Nanobody designs against a GrpB family protein

Target, a GrpB family protein: MPTFEEITRHTEPDPDGNPWVQGPPPSAVVELVPYNPQWPQRYRDLVEAVREALGTAVLATQHVGSTSVPGLAAKDVIDIDLTVADPRDEAAYVPALERLGYVLVIREPWWHEHRCLRLEDPAANLHVFGPDCPEIIRHRMFRDWLRDNPDDRALYERGKRAAIPGGGTMMAYNLRKQDVIREIYERMFRAAGML

Starting nanobody: QVQLQESGGGLVQPGGSLRLSCAASGFTLRNSDMSWVRQAPGEGREWVSGIYGRGGTADYADSVKGRFTIARDNVKNTLYLLMDSLKSDDTAVYYCAKMSIPPGSPDGIPHVSWGQGTQVTVSS

The two are predicted to dock like this:
């Protein structure tokens, strides 16, 4: 079980690491769509296929990101956390996921041994972590916080919408929304008694 | 560890040009996502331009497209912003920023390391 310090730390990736397996993504305009009530079912269908392909290699899954929060506008991409025994053992999961159409796009050995596989249709990001990873806890806490706290959910949506105008792509968008996210994380961690 | 030092700001007339520099230490600039961000008095921060590590794709805010060019010198470990056709609206403190975005955090916090800033003043 990770410590409160490990959970609340905003861990910086290795400054010399290159996570992009397929090269950096092309520039793309960020588009938010209204919450889609079909997103929970899309998540379940995606996980069903993953569990069928990987069998006992799947230790856990969870729906994360903005599509996991009812009533919150989001990019139309399902984010999934997949827990496997050892993310370093790519042979245990990557070939089977590739047969479903996933492509390994991110490898971060310096940051929780994280991998991300992307599916284009339906659009999904499959984030691979090991057991007891603090980041999985952070993802679940943030999701549950926004589900239970309408004021912060509304604040986050306003922050995301405000981050889109002015040009640029994901880099600009992420920079523009960082203060709102930091404020919500701070409030969430304090409410949990971790700070 | 990560240190960023901007220079090259100053007073310039409308239509003029400046080149800002950001000397980086504590990391390899070629591998890092870098941005220029500006803040005018009484305003929030405005992202101006960014360049992705490895591959070097550049991107620009609408307000500066066609006038500004982001570039880097990997030998000197220095990021540049070449500013042409300057307007009074460009008056701001310009910051160099190293962006570390954990891709495994879909609603995660970008870690941003900031320089001290350099003042650009465009006066008529």
């Amino acid at each position: 079980m990770p410590t409160f310090e490990e959970i609340t730390r905003h861990t910086e990736p290795d400054p010399d690491g290159n996570p992009w397996v397929q090269g950096p993504p092309p520039s793309a305009v960020v588009e938010l769509v209204p919450y889609n009530p079909q997103w929970p079912q899309r998540y379940r269908d995606l996980v069903e296929a993953v569990r069928e392909a990987l069998g006992t290699a799947v230790l856990a899954t969870q729906h994360v990101g903005s599509t996991s929060v009812p009533g919150l506008a989001a990019k139309d991409v399902i984010d999934i956390d997949l827990t496997v025994a050892d993310p370093r053992d790519e042979a245990a999961y990557v070939p089977a996921l590739e047969r479903l159409g996933y492509v390994l796009v991110i490898r971060e050995p310096w940051w929780h041994e994280h991998r991300c596989l992307r599916l284009e249709d339906p659009a999904a990001n499959l984030h691979v972590f090991g057991p007891d990873c603090p980041e999985i806890i952070r993802h679940r806490m943030f999701r549950d916080w926004l589900r239970d706290n309408p004021d912060d959910r509304a604040l986050y949506e306003r922050g995301k919408r405000a981050a889109i105008p002015g040009g640029g792509t994901m880099m600009a968008y992420n920079l523009r929304k960082q203060d709102v996210i930091r404020e919500i994380y701070e409030r969430m961690f304090r409410a949990a008694g971790m700070l | 560890q990560v240190q960023l030092q901007e220079s090259g700001g100053g007073l310039v007339q409308p239509g003029g040009s400046l080149r800002l520099s950001c000397a980086a230490s504590g990391f390899t600039l070629r591998n890092s996502d870098m941005s220029w961000v500006r803040q005018a008095p009484g305003e929030g921060r405005e992202w101006v331009s960014g360049i992705y590590g490895r591959g070097g794709t550049a991107d620009y805010a609408d307000s500066v497209k066609g006038r500004f060019t982001i570039a880097r010198d990997n030998v000197k470990n220095t990021l540049y912003l070449l500013m042409d056709s300057l307007k009074s609206d460009d008056t701001a403190v310009y910051y160099c920023a190293k962006m570390s975005i954990p891709p495994g955090s879909p609603d995660g916090i970008p870690h941003v390391s900031w320089g001290q800033g350099t003042q650009v003043t465009v006066s008529s």

In the starting complex, the binder's CDR3 reached into a site lined by target H139, F142, Y156, I181 and Y185. Binder framework residues and CDRs covered the target stretch from G166 to L175, while CDR1 met the target loop at P15 and D16. Numbering is sequential along each chain and follows no antibody scheme. All structures were predicted, and every effect described was computed from the modelled interface rather than measured.

1. The first design changed G to A at position 53 and G to N at position 104. Binder G53 had no stable partner, while the G104 backbone hydrogen-bonded to target H139. Under this variant, interaction was predicted to be strongly disfavoured relative to the start. No reliable placement emerged, so neither edit could be singled out.

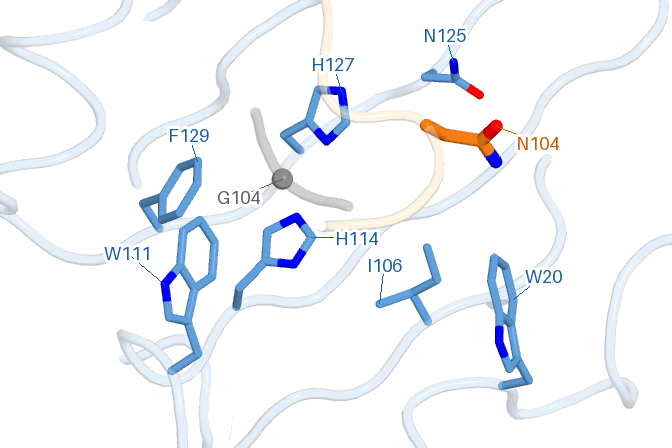
G to N at position 104, overlaid on the earlier pose, with the old residue gray, the new orange, and target W111, H114 and H127 among those in blue. Here and below, any dashes link polar atoms that lie close in one sampled model; the discussion ignores those that don't recur across predictions.

2. D to T at position 107 was paired with I to T at position 109. Binder D107 had hydrogen-bonded to target S66 and Y156, and I109 had rested against target H10, I181, R182 and Y185. The pair left a far weaker predicted binder, with no dependable pose. Threonine may have been too short or too polar to replace one or both side chains.

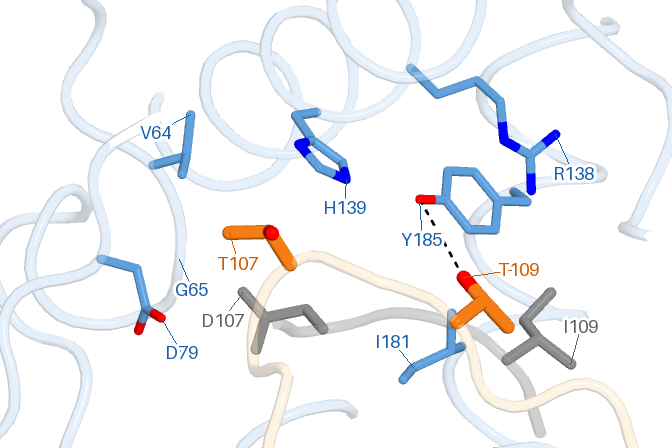
D to T at position 107 and I to T at position 109, with target G65, I181 and Y185.

3. This design changed D to L at position 33 and S to E at position 105. The old residues had touched target M171 and hydrogen-bonded to target E135, respectively. Modelling suggested much poorer binding. The new contacts were uncertain, though a glutamate beside target E135 could have suffered charge repulsion.

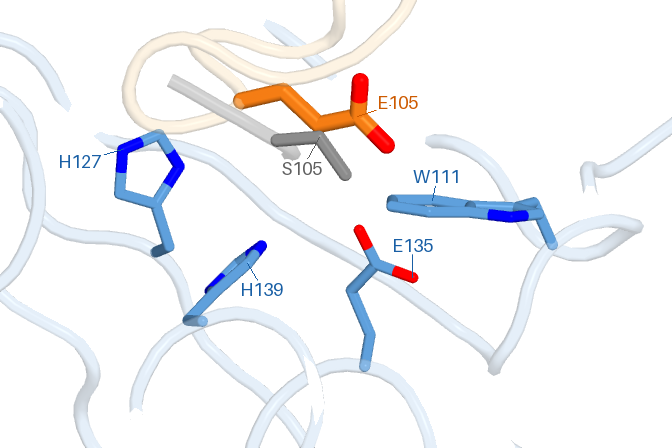
S to E at position 105, with target H127, E135 and H139.

4. S to R at position 100 accompanied I to F at position 109. Binder S100 had leaned on target P13, and I109 on the patch around target I181. Interaction was predicted to be essentially unaffected, and the start remained the running best. Binder R100 formed a salt bridge with target E108, and F109 kept the isoleucine's partners. Losing the bond from binder G104 to target H139 may have offset any gain.

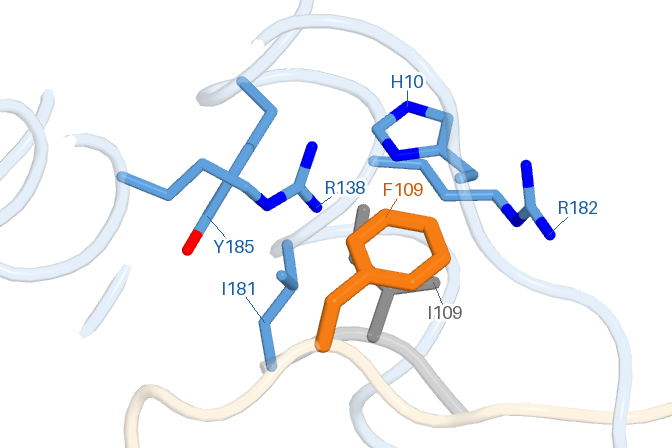
I to F at position 109, with target H10, I181, R182 and Y185.

5. In CDR1, the edits were S to Y at position 32 and D to L at position 33, where the old residues had grazed target P15 and contacted target M171, respectively. They left a much weaker predicted binder that could not be placed reliably. Binder L33 was shared with design 3, which cast suspicion on it without isolating it.

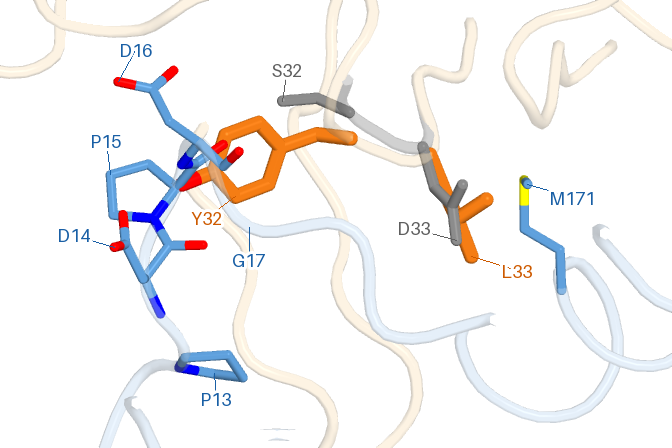
S to Y at position 32 and D to L at position 33, overlaid on the earlier pose near target P15 and M171.

6. K to I at position 98 came with G to F at position 104. Binder K98 had made a salt bridge with target E12, and G104 a backbone bond to target H139. The calculation suggested far poorer binding and gave no trustworthy pose. As in design 1, the loop may have needed glycine's small size or flexibility at 104, although removing the lysine could also have mattered.

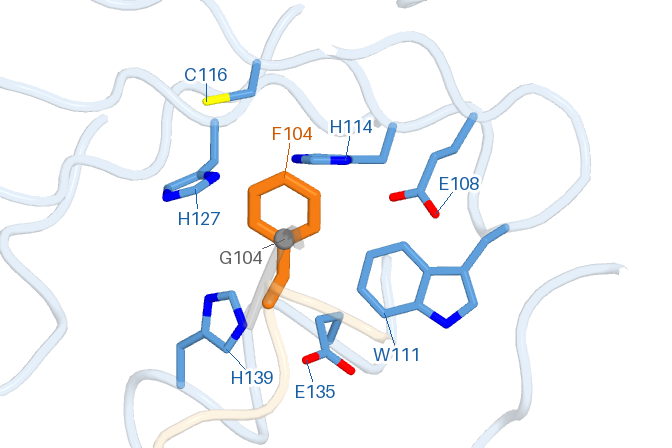
G to F at position 104, overlaid on the earlier pose among target W111, H127 and H139.

7. This design changed R to Y at position 54 and I to L at position 109. Binder R54, in CDR2, had only brushed target N18, while I109 lay against target I181 and its neighbours. Interaction was predicted to be favoured, and the design became the running best. Binder Y54 hydrogen-bonded to the backbone of target G17 and N18 and lay along P19 and W20. Binder L109 kept the old contacts and added target Q178. The ring's grip on the target loop plausibly helped, but the edits were not separated.

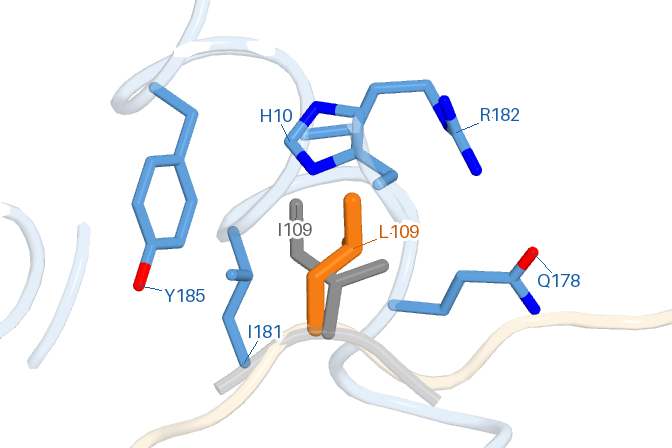
I to L at position 109, with target H10, Q178, I181 and Y185.

8. Y to E at position 52 was combined with D to E at position 107. Binder Y52 had hydrogen-bonded to target T169 and the M170 and M171 backbone, and D107 to target S66 and Y156. The edits left a weaker predicted binder than design 7. Binder E107 preserved the aspartate's bonds, whereas E52 bonded to target S27 instead, and binder D59 lost a bond to target T169. A looser hold there may have been costly in this background.

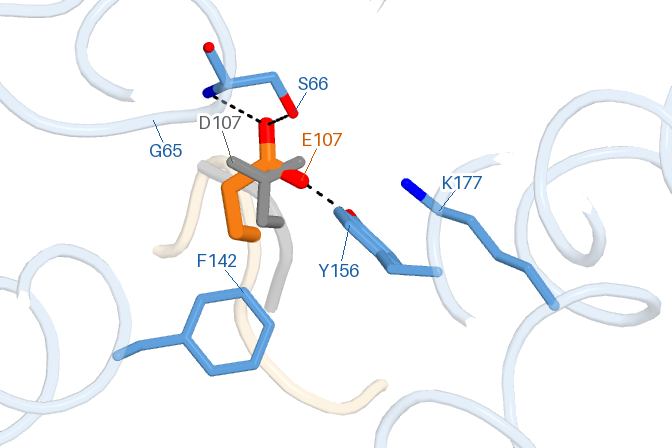
D to E at position 107, with target S66, F142 and Y156.

9. The edits were Y to H at position 54 and G to Y at position 108. Binder Y54 had spanned target G17 to W20, and G108 had scarcely reached target I181. Modelling suggested much poorer binding. Binder H54 held target N18 and P24, Y108 met target W111, and Y52 lost its bonds to the target backbone. Either the smaller ring at 54 or new bulk in CDR3 could have been responsible.

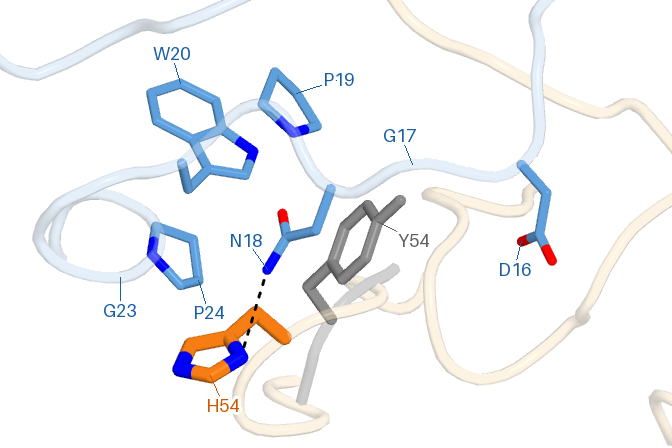
Y to H at position 54, with target N18, W20 and P24.

10. G to W at position 108 went with L to F at position 109. Binder G108 had skimmed target I181, and L109 had contacted target H10 and the helix from Q178 to Y185. Under this variant, interaction was predicted to be disfavoured. Binder W108 hardly engaged the target, and F109 lost target Q178 and I181. Since design 4 had tolerated F109, the tryptophan seemed the likelier cause.

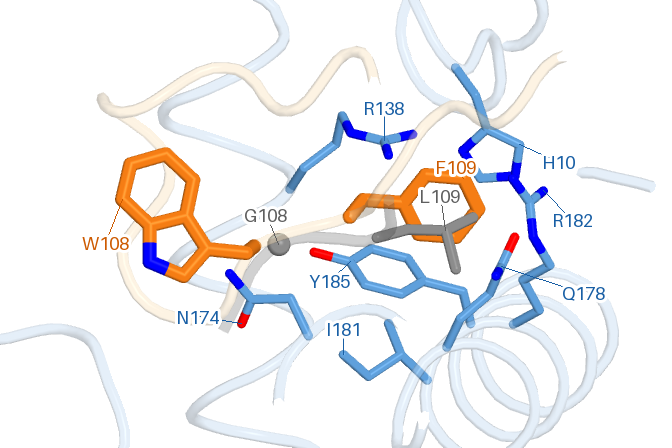
G to W at position 108 and L to F at position 109, with target H10, I181 and Y185.

11. This design changed K to M at position 98, D to W at position 107 and H to R at position 111. Binder K98 and H111 had both engaged target E12, and D107 had bonded to target S66 and Y156. The edits left a far weaker predicted binder. Binder M98 touched target P13, R111 formed a salt bridge with target E108, and W107 reached target R143 and L146 but lacked the aspartate's bonds. Broader packing apparently did not compensate for the disrupted polar contacts.

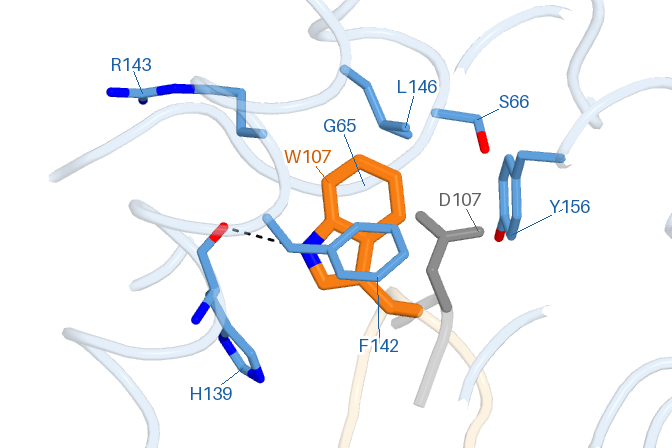
D to W at position 107, with target S66, F142, R143 and Y156.

12. P to Y at position 103 was paired with D to E at position 107. Binder P103 had sat against target P19, W20, I106 and E108, with D107 still bonded to target S66 and Y156. The calculation suggested better binding, and this design replaced design 7 as the running best. Binder Y103 kept those partners and added a backbone hydrogen bond to target E108. Binder E107 now bonded to target Y185 and, through its backbone, K177. It had not moved this way in design 8, so replacing the rigid proline may have let the loop resettle.

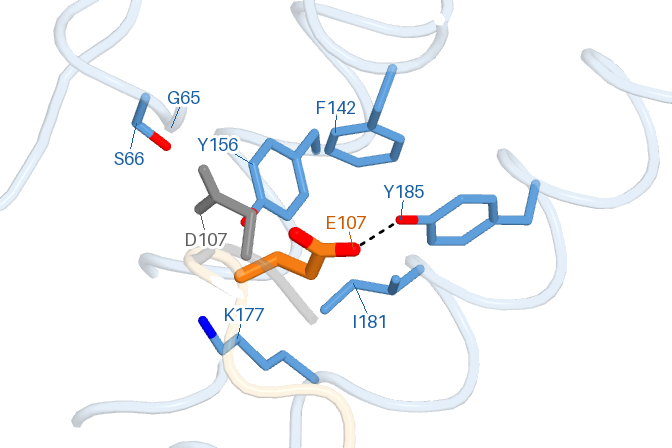
D to E at position 107, with target S66, K177, I181 and Y185.

13. The edits were M to L at position 99, P to N at position 102 and P to V at position 110. Binder M99 had touched target M171 and L175; P102, target P13 and W111; and P110, target N174, Q178 and R182. Interaction was predicted to be favoured, making this the running best. Binder L99 kept both partners, N102 kept target W111, and the V110 and G108 backbones gained hydrogen bonds to target Q178. Valine supplies a backbone NH that proline lacks, a possible benefit, though no edit was tested alone.

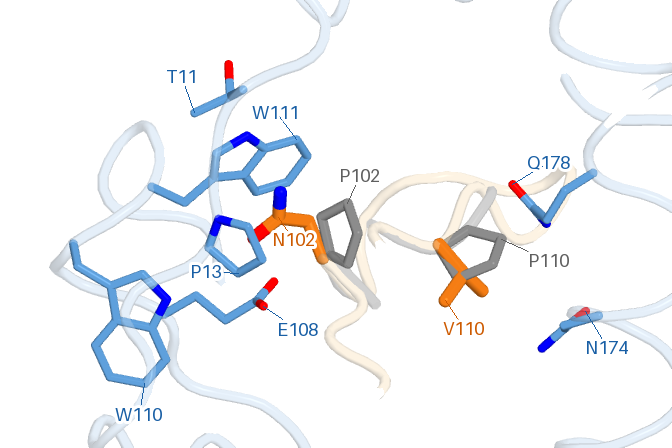
P to N at position 102 and P to V at position 110, with target W111, N174 and Q178.

14. This design changed T to V at position 28, K to V at position 98 and I to E at position 101. Binder T28 had grazed target D16, K98 had rested on target P15, and I101 had brushed target E108 and N174. The edits left a far weaker predicted binder. The pose changed, with binder V98 on target W20 and P24, E101 just reaching target K75, and V28 unengaged. That shift obscured the cause.

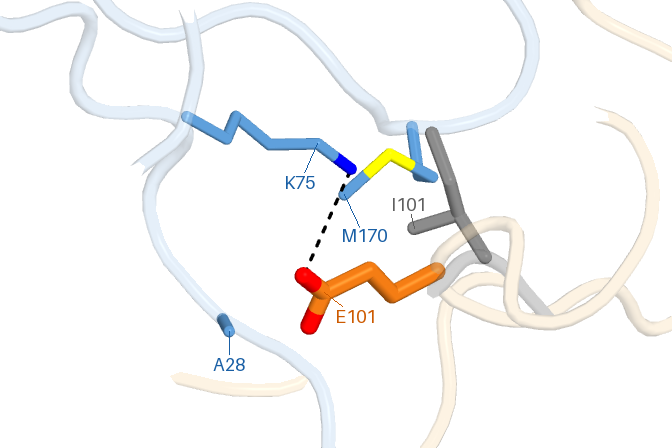
I to E at position 101, with the old binder overlaid on the new pose near target A28, K75 and M170.

15. Y to E at position 52 accompanied N to S at position 102. Binder Y52 had bonded to target T169 and M171, and N102 had touched target W111. Modelling suggested roughly unchanged binding, so neither edit was kept. Binder E52 lost the hydrogen bonds but stayed against target M171, and S102 stayed against target W111. The tyrosine's bonds appeared dispensable in this background.

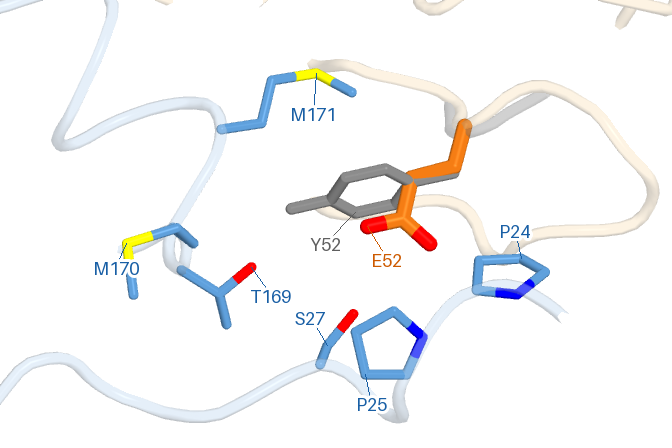
Y to E at position 52, with target S27, T169 and M171.

16. The edits were Y to L at position 52 and Y to F at position 54. Binder Y52 had bonded to target T169 and M171, and Y54 to the target backbone from D16 to N18. Interaction was predicted to be largely unaffected, and the running best stood. Binder L52 touched target M171, while F54 lay along target G17 to W20. Packing may have made up for the missing hydroxyls.

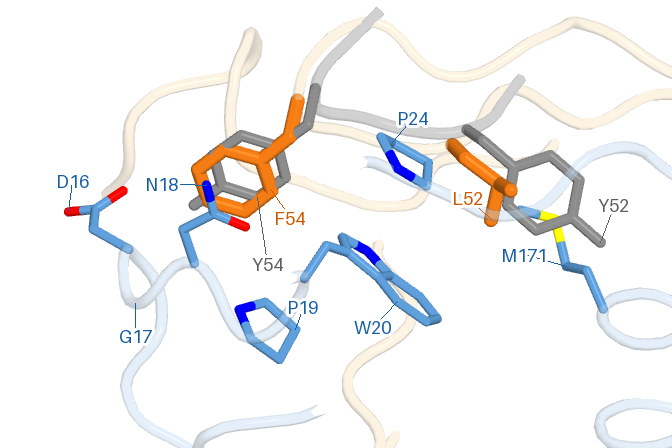
Y to L at position 52 and Y to F at position 54, with target N18, W20 and M171.

17. Y to E at position 52 came with T to S at position 57. Binder Y52 had engaged target T169 and M171, and T57 had hydrogen-bonded to target S27. The pair left an about equally good predicted binder and was not carried forward. Both new residues bonded to target S27, and binder E52 still touched target M171, which may have sufficed.

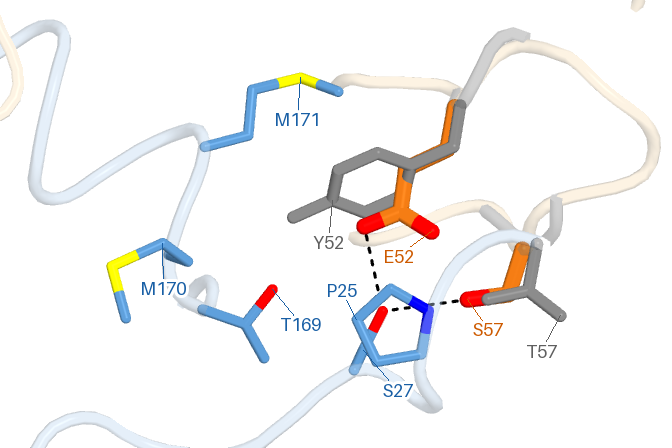
Y to E at position 52 and T to S at position 57, with target S27, T169 and M171.

Design 13 was the overall best, with a confidently modelled interface and far better predicted binding than the start. It carried the edits of designs 7, 12 and 13, giving binder Y54, L99, N102, Y103, E107, L109 and V110.

Final sequence: QVQLQESGGGLVQPGGSLRLSCAASGFTLRNSDMSWVRQAPGEGREWVSGIYGYGGTADYADSVKGRFTIARDNVKNTLYLLMDSLKSDDTAVYYCAKLSINYGSPEGLVHVSWGQGTQVTVSS

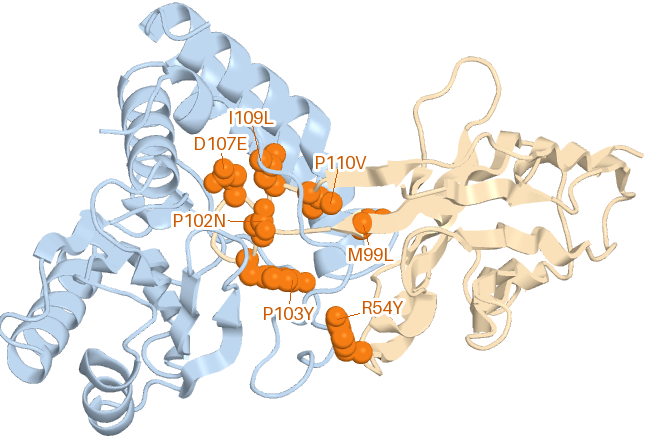
The final complex, with the target pale blue, the binder pale orange and the side chains that differ from the start as orange spheres.

The predictions favoured an interface carried by CDR3 and braced by CDR2. In CDR3, they favoured tyrosine at 103 against target W20 and I106, an acidic hydrogen-bonding side chain at 107, and hydrophobic residues at 99, against target M171 and L175, and at 109, beside target H10 and R182. Replacing binder prolines 102, 103 and 110 was favoured in combination with other edits, and came with backbone bonds to target E108 and Q178. In CDR2, a tyrosine or phenylalanine ring at 54 suited the target loop around N18, while position 52 of the best design accepted varied side chains that still reached target M171. Binder W47, D59, D62 and P106 also held the interface but were never varied.

The predictions argued against replacing binder G104, adding bulk at G108, or putting leucine at 33, histidine at 54, threonine or tryptophan at 107, or a nonpolar residue in place of K98. Each of these cautions rests on designs with more than one edit.